Mutating a nanobody against a bacterial DUF4314 domain-containing protein

The target, a DUF4314 domain-containing protein from bacteria: MKYPNKDYIEHLRRKYPPGTRLQLGCMEDEFPVPPGSMGTVECIDDAGQIHMNWDCGRSLALIPGVDSFSRLPVPKEKDGDAR

The starting nanobody, numbered sequentially along the chain: EVQLVESGGGLVQPGGSLRLSCAASGFTFTPRTFIHWVRRAPGKGEELVARINAIIRYTYYADSVKGRFTISADISKNTAYLQMNSLRVEDTAVYYCARSTGGYLRGGSLDGLDHWGQGTLVTVSS

This is the structural model for those sequences.
């Protein structure tokens, strides 16, 4: 895998905007977030890391293409439909 | 227990080359591990030179060294390298190896460096 470029980073930011809900499958790390943990996307950095606010209180970033995770359904109660 | 040990510094003429090594211990490279080369020139602050994450194949270079320096890593040896070519007098500095884990990365920012080596001196002089 080549290192991220601006087009790829912009693609990630469109795919995982702030507020996106994700559920972790697994990650390899010395101190991993527990499998199955849920969290909210905070932002995407210049290296393509997905910075997370995990519900458990952790903040360890996700790596697309390396860590496994899935998108949770977006709740439909947001006030976006009033626009 | 986390340690970073730099080696390979020395005196070299302008236009010459050096290869720096950063031997890491007390941790293994993960998808969230970045190794950084930072330099401090006499009378100046710290400047990010390059960073690498060997697992996700990410590299970054300061504009001042692009095309001349190459960062690499050997995961099996837990070691990162900085190949420095076409050296100039202004490359004279103490070069430090540093680590970050999962921190927010923004350009040449030094935020999030949690462990530093002792540094190795590179002197470029005719």
């Amino acid at each position: 895998m080549k290192y991220p470029n601006k087009d790829y980073i912009e693609h990630l930011r469109r795919k995982y905007p702030p507020g996106t809900r994700l559920q972790l499958g697994c990650m390899e790390d010395e101190f991993p977030v527990p499998p199955g943990s849920m969290g909210t996307v905070e932002c995407i950095d210049d290296a393509g890391q997905i910075h997370m606010n995990w519900d458990c209180g952790r903040s360890l970033a996700l790596i697309p293409g390396v860590d496994s995770f899935s998108r949770l359904p977006v709740p439909k109660e947001k006030d976006g439909d009033a626009r | 227990e986390v340690q970073l040990v730099e080696s390979g510094g020395g005196l070299v003429q302008p236009g010459g080359s050096l290869r720096l090594s950063c031997a890491a211990s007390g941790f293994t490279f993960t998808p969230r591990t970045f190794i950084h080369w930072v330099r401090r020139a006499p009378g100046k602050g710290e400047e990010l030179v390059a960073r690498i994450n060997a697992i996700i194949r990410y590299t970054y270079y300061a504009d001042s060294v692009k095309g001349r320096f190459t960062i690499s890593a050997d995961i099996s040896k837990n070691t990162a390298y900085l190949q420095m070519n076409s050296l100039r007098v202004e490359d004279t500095a103490v070069y430090y190896c540093a680590r970050s884990t999962g921190g927010y990365l923004r350009g040449g920012s030094l935020d999030g460096l949690d462990h530093w080596g002792q540094g190795t001196l590179v002197t470029v002089s005719s």

Every structure and outcome here is predicted by computation, and none is measured.

1. The first step combines F34W, G102S and L105P, and the calculation disfavors it relative to the starting design, which remains the parent sequence. In the parent, binder Phe34 rests on target Ala47 and Gln49, while Gly102 makes little contact. Binder Leu105 also meets Ala47, and its backbone hydrogen-bonds to target Asp45 and Asp46. Proline lacks an amide hydrogen and may disrupt that bonding, but the variant has no reliable bound model to confirm this.

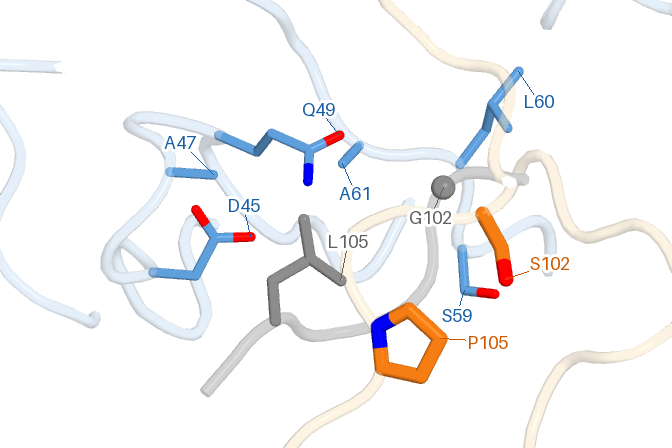
G102S and L105P, with old side chains in gray, new ones in orange, and target residues including Asp45, Ala47 and Gln49 in blue. In every panel, a dashed line is a polar contact in that particular model; the discussion ignores those that don't recur across predictions.

2. F27K, R32Y and T59Y together are strongly disfavored. Binder Phe27 and Thr59 only graze the target. Binder Arg32, however, lies against target Met27, Leu60 and Ile63, hydrogen-bonds to the backbones of Glu28 and Ala61, and forms salt bridges with Asp29 and Asp67. The variant cannot be placed with confidence, plausibly because neutral tyrosine cannot satisfy this acidic site.

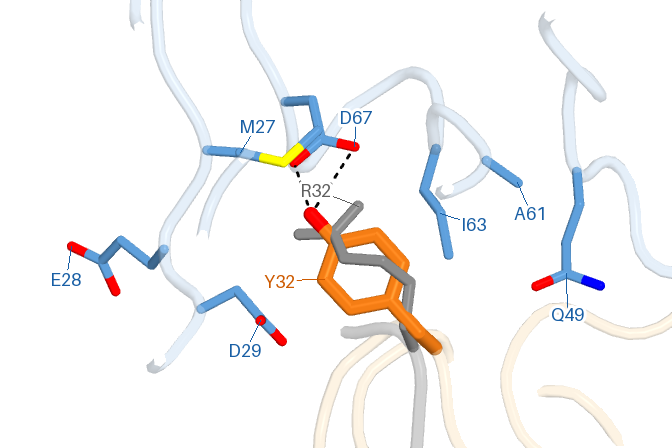
R32Y among target Met27, Asp29, Ile63 and Asp67.

3. With I56Y, G102R and R106K, the design is disfavored. The original residues make only glancing contact: Ile56 near target Ile63 and Val66, Gly102 near target Gln49 and His51, and Arg106 near target Asp46. No dependable complex emerges, and these contacts do not explain the loss.

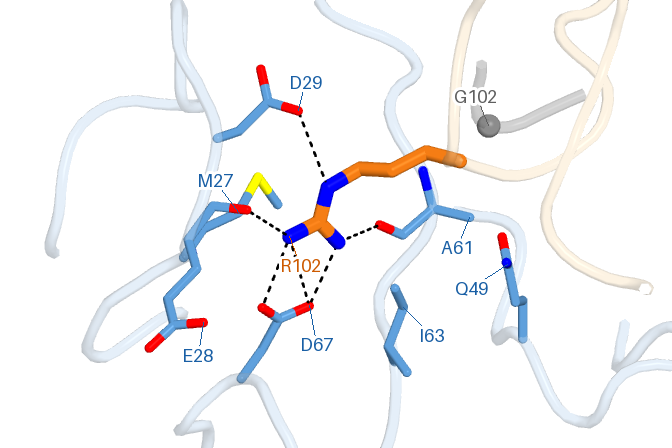
G102R with target Asp29, Gln49, Ala61 and Asp67.

4. The mutations F27M, P31A and Y58R are disfavored by a wide margin. In the parent sequence, Pro31 sits against target Val66, and Tyr58 against target Pro4 and Ala47, while Phe27 is peripheral. Alanine may loosen CDR1, and arginine brings charge to a nonpolar patch, although the variant's placement is too uncertain to show either effect.

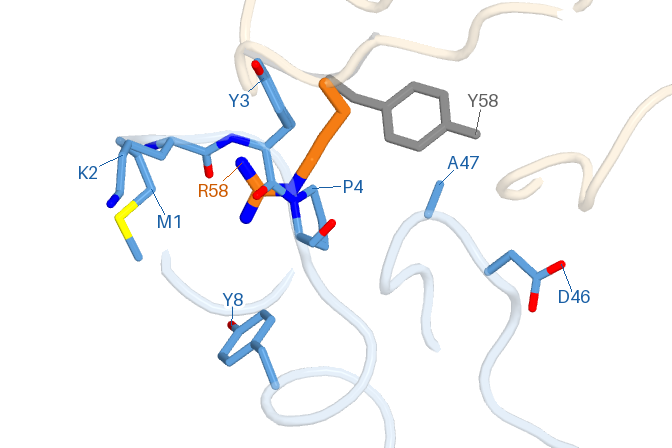
Y58R laid onto the parent's pose, near target Tyr3, Pro4 and Ala47.

5. This step introduces F27H, R32Y and I56S, which the calculation strongly disfavors. No clear binding mode is found. Binder Phe27 and Ile56 had little contact to lose, so suspicion again falls on removing Arg32 from target Asp29 and Asp67.

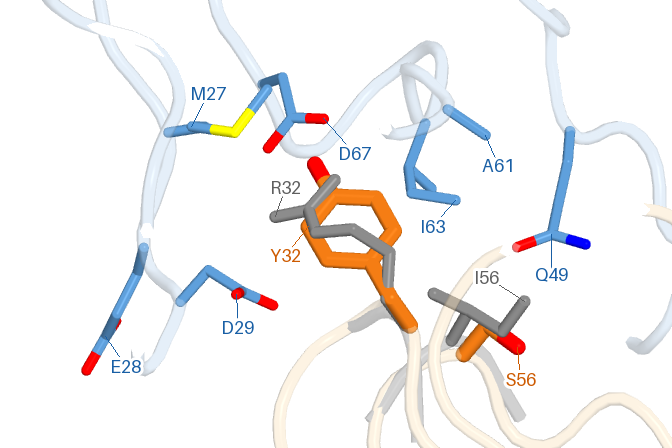
R32Y and I56S overlaid on the parent's pose, with target Met27, Asp29, Ile63 and Asp67.

6. Combining F34W, Y104F and L105S gives a heavily disfavored design. Binder Tyr104 normally lies on Cys43, Asp45 and His51 in the target's strands, while binder Phe34 and Leu105 share target Ala47. The mutations enlarge one ring, strip the hydroxyl from another and shorten the leucine. Any of these could disturb the fit, and the new contacts are unresolved.

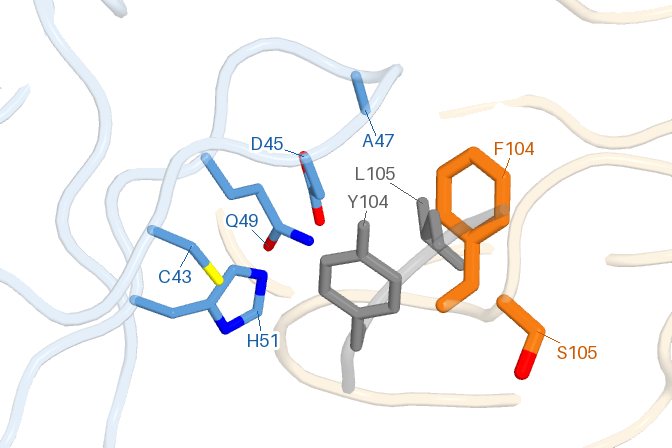
Y104F and L105S in the parent's pose, beside target Cys43, Asp45, Ala47 and His51.

7. R57G, Y104R and L105S are disfavored as a set. Binder Arg57 pairs with target Tyr3 through a hydrogen bond between their backbones, which glycine could keep, though with more flexibility. The other mutations remove the ring lying on target His51 and the leucine covering target Ala47. Lost packing is a reasonable guess, but there is no trustworthy model of the variant.

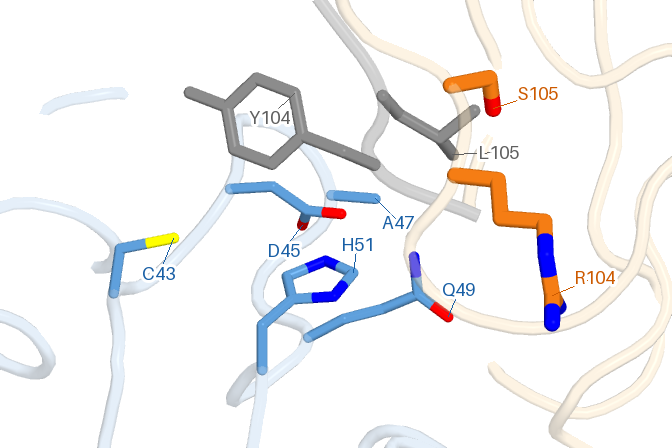
Y104R and L105S laid onto the parent's pose, with target Asp45, Ala47 and His51.

8. Next come R32H, Y104R and L105R, and the calculation disfavors them sharply. Arginines near target Asp45 and Asp46 might seem complementary, yet no convincing complex results. They replace side chains that provide packing, and histidine at binder position 32 is probably too short and too weakly charged to bridge target Asp29 and Asp67.

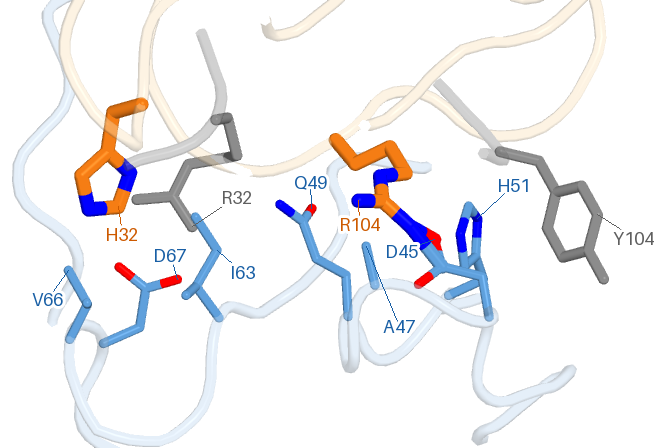
R32H and Y104R with target Asp45, His51, Ile63 and Asp67.

9. The variant carrying T33V, F34W and L105P is strongly disfavored. Binder Thr33 has no persistent target contact, and the other mutations repeat those of step 1 around target Ala47. The bound arrangement is again uncertain. Proline may distort the backbone that meets target Asp45 and Asp46, but this step cannot separate its effect from the others.

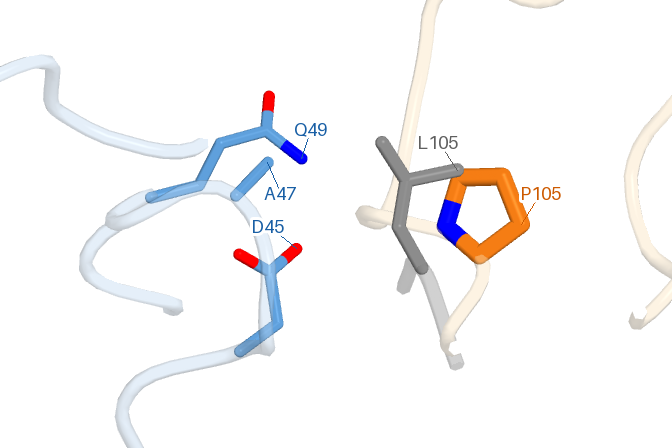
L105P overlaid on the parent's pose, near target Asp45, Ala47 and Gln49.

10. T28S, F34M and Y58W leave the design disfavored. Binder Thr28 bonds to target Glu30 through its backbone, as serine also could. Binder Phe34 and Tyr58 both touch target Ala47, so a flexible methionine and a larger ring may fit that surface less well. The variant's own contacts cannot be assigned.

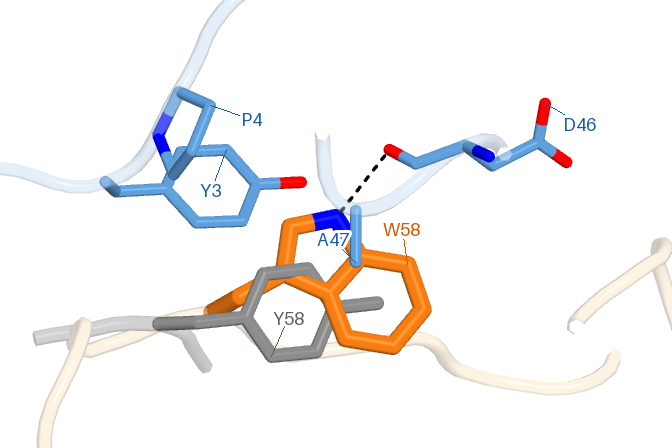
Y58W beside target Tyr3, Pro4, Asp46 and Ala47.

11. For T30S, Y58F and L105S, the calculation favors the parent sequence, still the starting design. Serine keeps a hydroxyl like the one binder Thr30 offers target Asp29, and phenylalanine keeps a ring for target Pro4. The cost may lie in losing the binder's Tyr58 hydroxyl or Leu105 side chain, though no reliable structure distinguishes them.

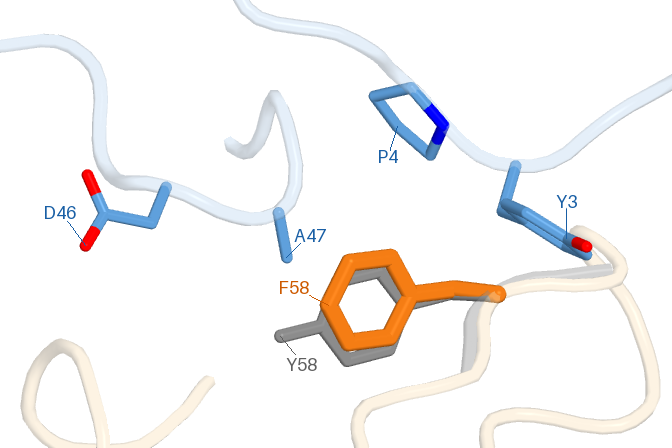
Y58F in the parent's pose, with target Tyr3, Pro4 and Ala47.

12. T30S, F34W and G102Q together are favored, and this variant becomes the parent sequence. Binder Ser30 keeps the hydrogen bond to target Asp29. Trp34 still covers target Ala47, and now also reaches Tyr3 and hydrogen-bonds to Gln49. Where glycine offered almost nothing, binder Gln102 hydrogen-bonds to target Ser59 and leans on Leu60. Elsewhere, binder Tyr60 gains contact with target Tyr3, while binder Tyr58 leaves target Ala47. The added contacts plausibly explain the gain, though no mutation is isolated. Tryptophan can evidently fit at position 34, which points toward its companion mutations in steps 1, 6 and 9.

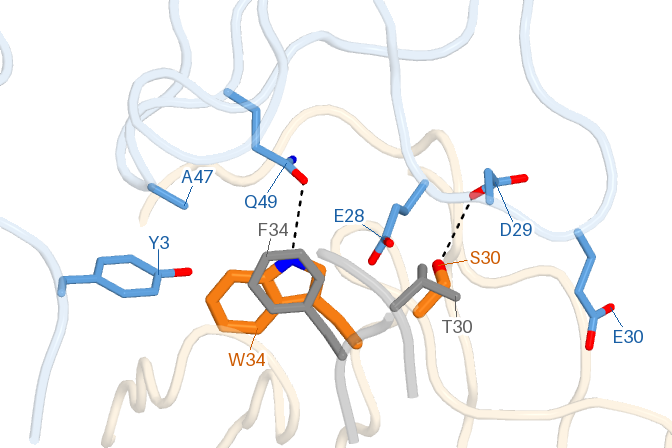
F34W and T30S with target Tyr3, Asp29, Ala47 and Gln49.

13. Applied to the new parent sequence, Y58H, L105I and R106K are strongly disfavored. Binder Tyr58 had rested on target Pro4, and Arg106 only brushed target Asp46. Histidine offers a smaller, more polar ring, and isoleucine branches beside the backbone that bonds to target Asp45 and Asp46. With no credible complex to inspect, either remains a possible cause.

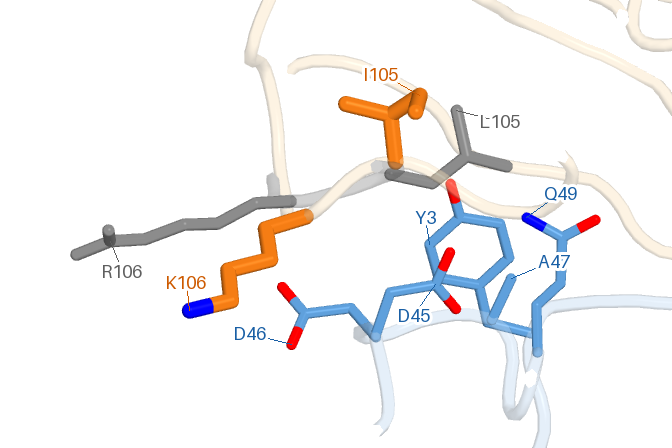
L105I and R106K laid onto the parent's pose, near target Asp45, Asp46 and Ala47.

14. R32F, W34Y and L105Y produce a variant that the calculation disfavors heavily. Its binding geometry is unsettled. Phenylalanine cannot reproduce the salt bridges or side-chain hydrogen bonds of binder Arg32, and tyrosines at positions 34 and 105 may also upset the packing around target Ala47.

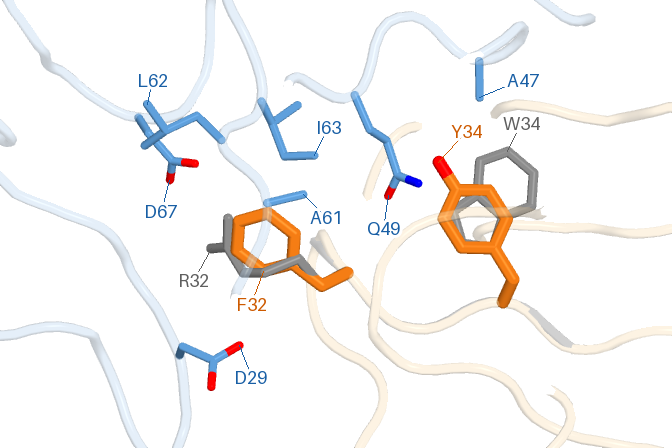
R32F and W34Y overlaid on the parent's pose, with target Asp29, Ala47, Gln49 and Asp67.

15. This step introduces T33V, W34F and Q102R, which the calculation favors, so all are carried into the parent sequence. Binder Arg102 gives up glutamine's bond to target Ser59, stays against Leu60 and forms a salt bridge with Asp29. The restored Phe34 rests on target Ala47 and Gln49, and Val33, like threonine, makes no lasting contact. Binder Ser30 loses its bond to Asp29, binder Arg57 packs against target Tyr3 as binder Tyr60 leaves it, and binder Tyr58 regains Ala47. The new charge pair is an attractive explanation, but Arg102 also appeared in the disfavored step 3, so any benefit seems to depend on the accompanying residues.

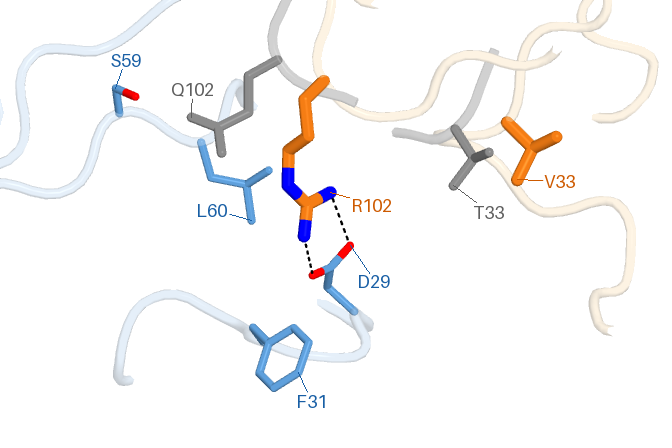
Q102R and T33V with target Asp29, Phe31, Ser59 and Leu60.

16. With Y104N, L105K and G107Y, the design is strongly disfavored, and the parent sequence stands. The nanobody is modelled in a different pose. Binder Asn104 bonds to target Ser59, while Lys105 takes over the contact with target Cys43 and His51 that Tyr104 held. The backbone bonds from binder position 105 to target Asp45 and Asp46 disappear, as does that from position 107 to Asp46. This suggests that the original side chains help hold the CDR3 backbone against the target.

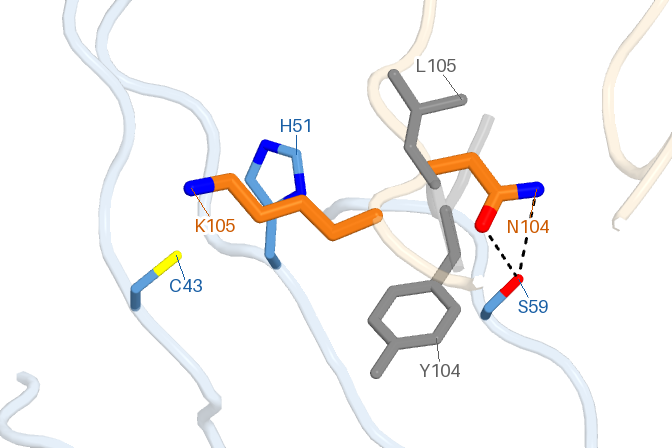
L105K and Y104N, with the old binder laid onto the new pose, near target Cys43, His51 and Ser59.

The best design overall comes from step 15: EVQLVESGGGLVQPGGSLRLSCAASGFTFSPRVFIHWVRRAPGKGEELVARINAIIRYTYYADSVKGRFTISADISKNTAYLQMNSLRVEDTAVYYCARSTRGYLRGGSLDGLDHWGQGTLVTVSS

It differs from the start by T30S, T33V and G102R. The calculation strongly favors it over the starting nanobody, with moderate confidence in the predicted interface.

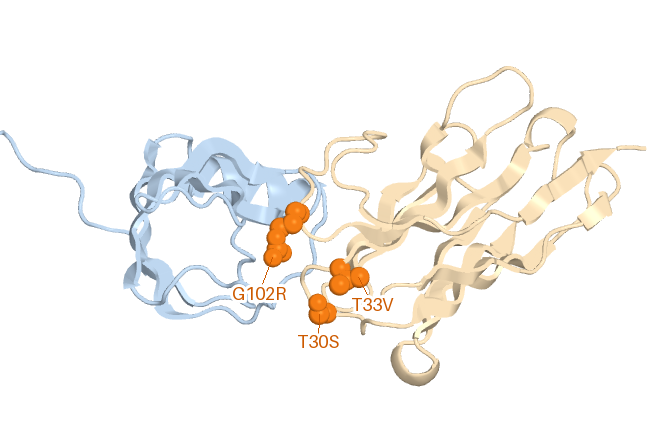
The whole final complex, with the target pale blue, the binder pale orange and the side chains that differ from the start as orange spheres.

Against this target, the predictions favor long, positive side chains facing the acidic loops. Binder Arg32 pairs with target Asp67, bonds to the backbones of Glu28 and Ala61, and lies along Met27, Leu60 and Ile63. Binder position 102 appears to suit a long polar residue that reaches target Leu60, with arginine adding a salt bridge to Asp29 in the best design.

The predictions also favor keeping binder Gly103, Tyr104, Leu105 and Gly107. This stretch supplies backbone hydrogen bonds to target Asp45, Asp46 and Gln49, a ring over Cys43 and His51, and nonpolar cover for Ala47. Around it, the favored designs have phenylalanine or tryptophan at position 34, Pro31 against target Val66, Arg57 at target Tyr3, and Tyr58 on target Pro4.

The clearest change to avoid is replacing binder Arg32, since every variant with tyrosine, histidine or phenylalanine there is strongly disfavored. Every variant that alters binder Tyr58, Tyr104 or Leu105 is also disfavored, even when the substitution is conservative. Because the mutations always came in groups, these preferences are inferences from recurring patterns in predicted binding.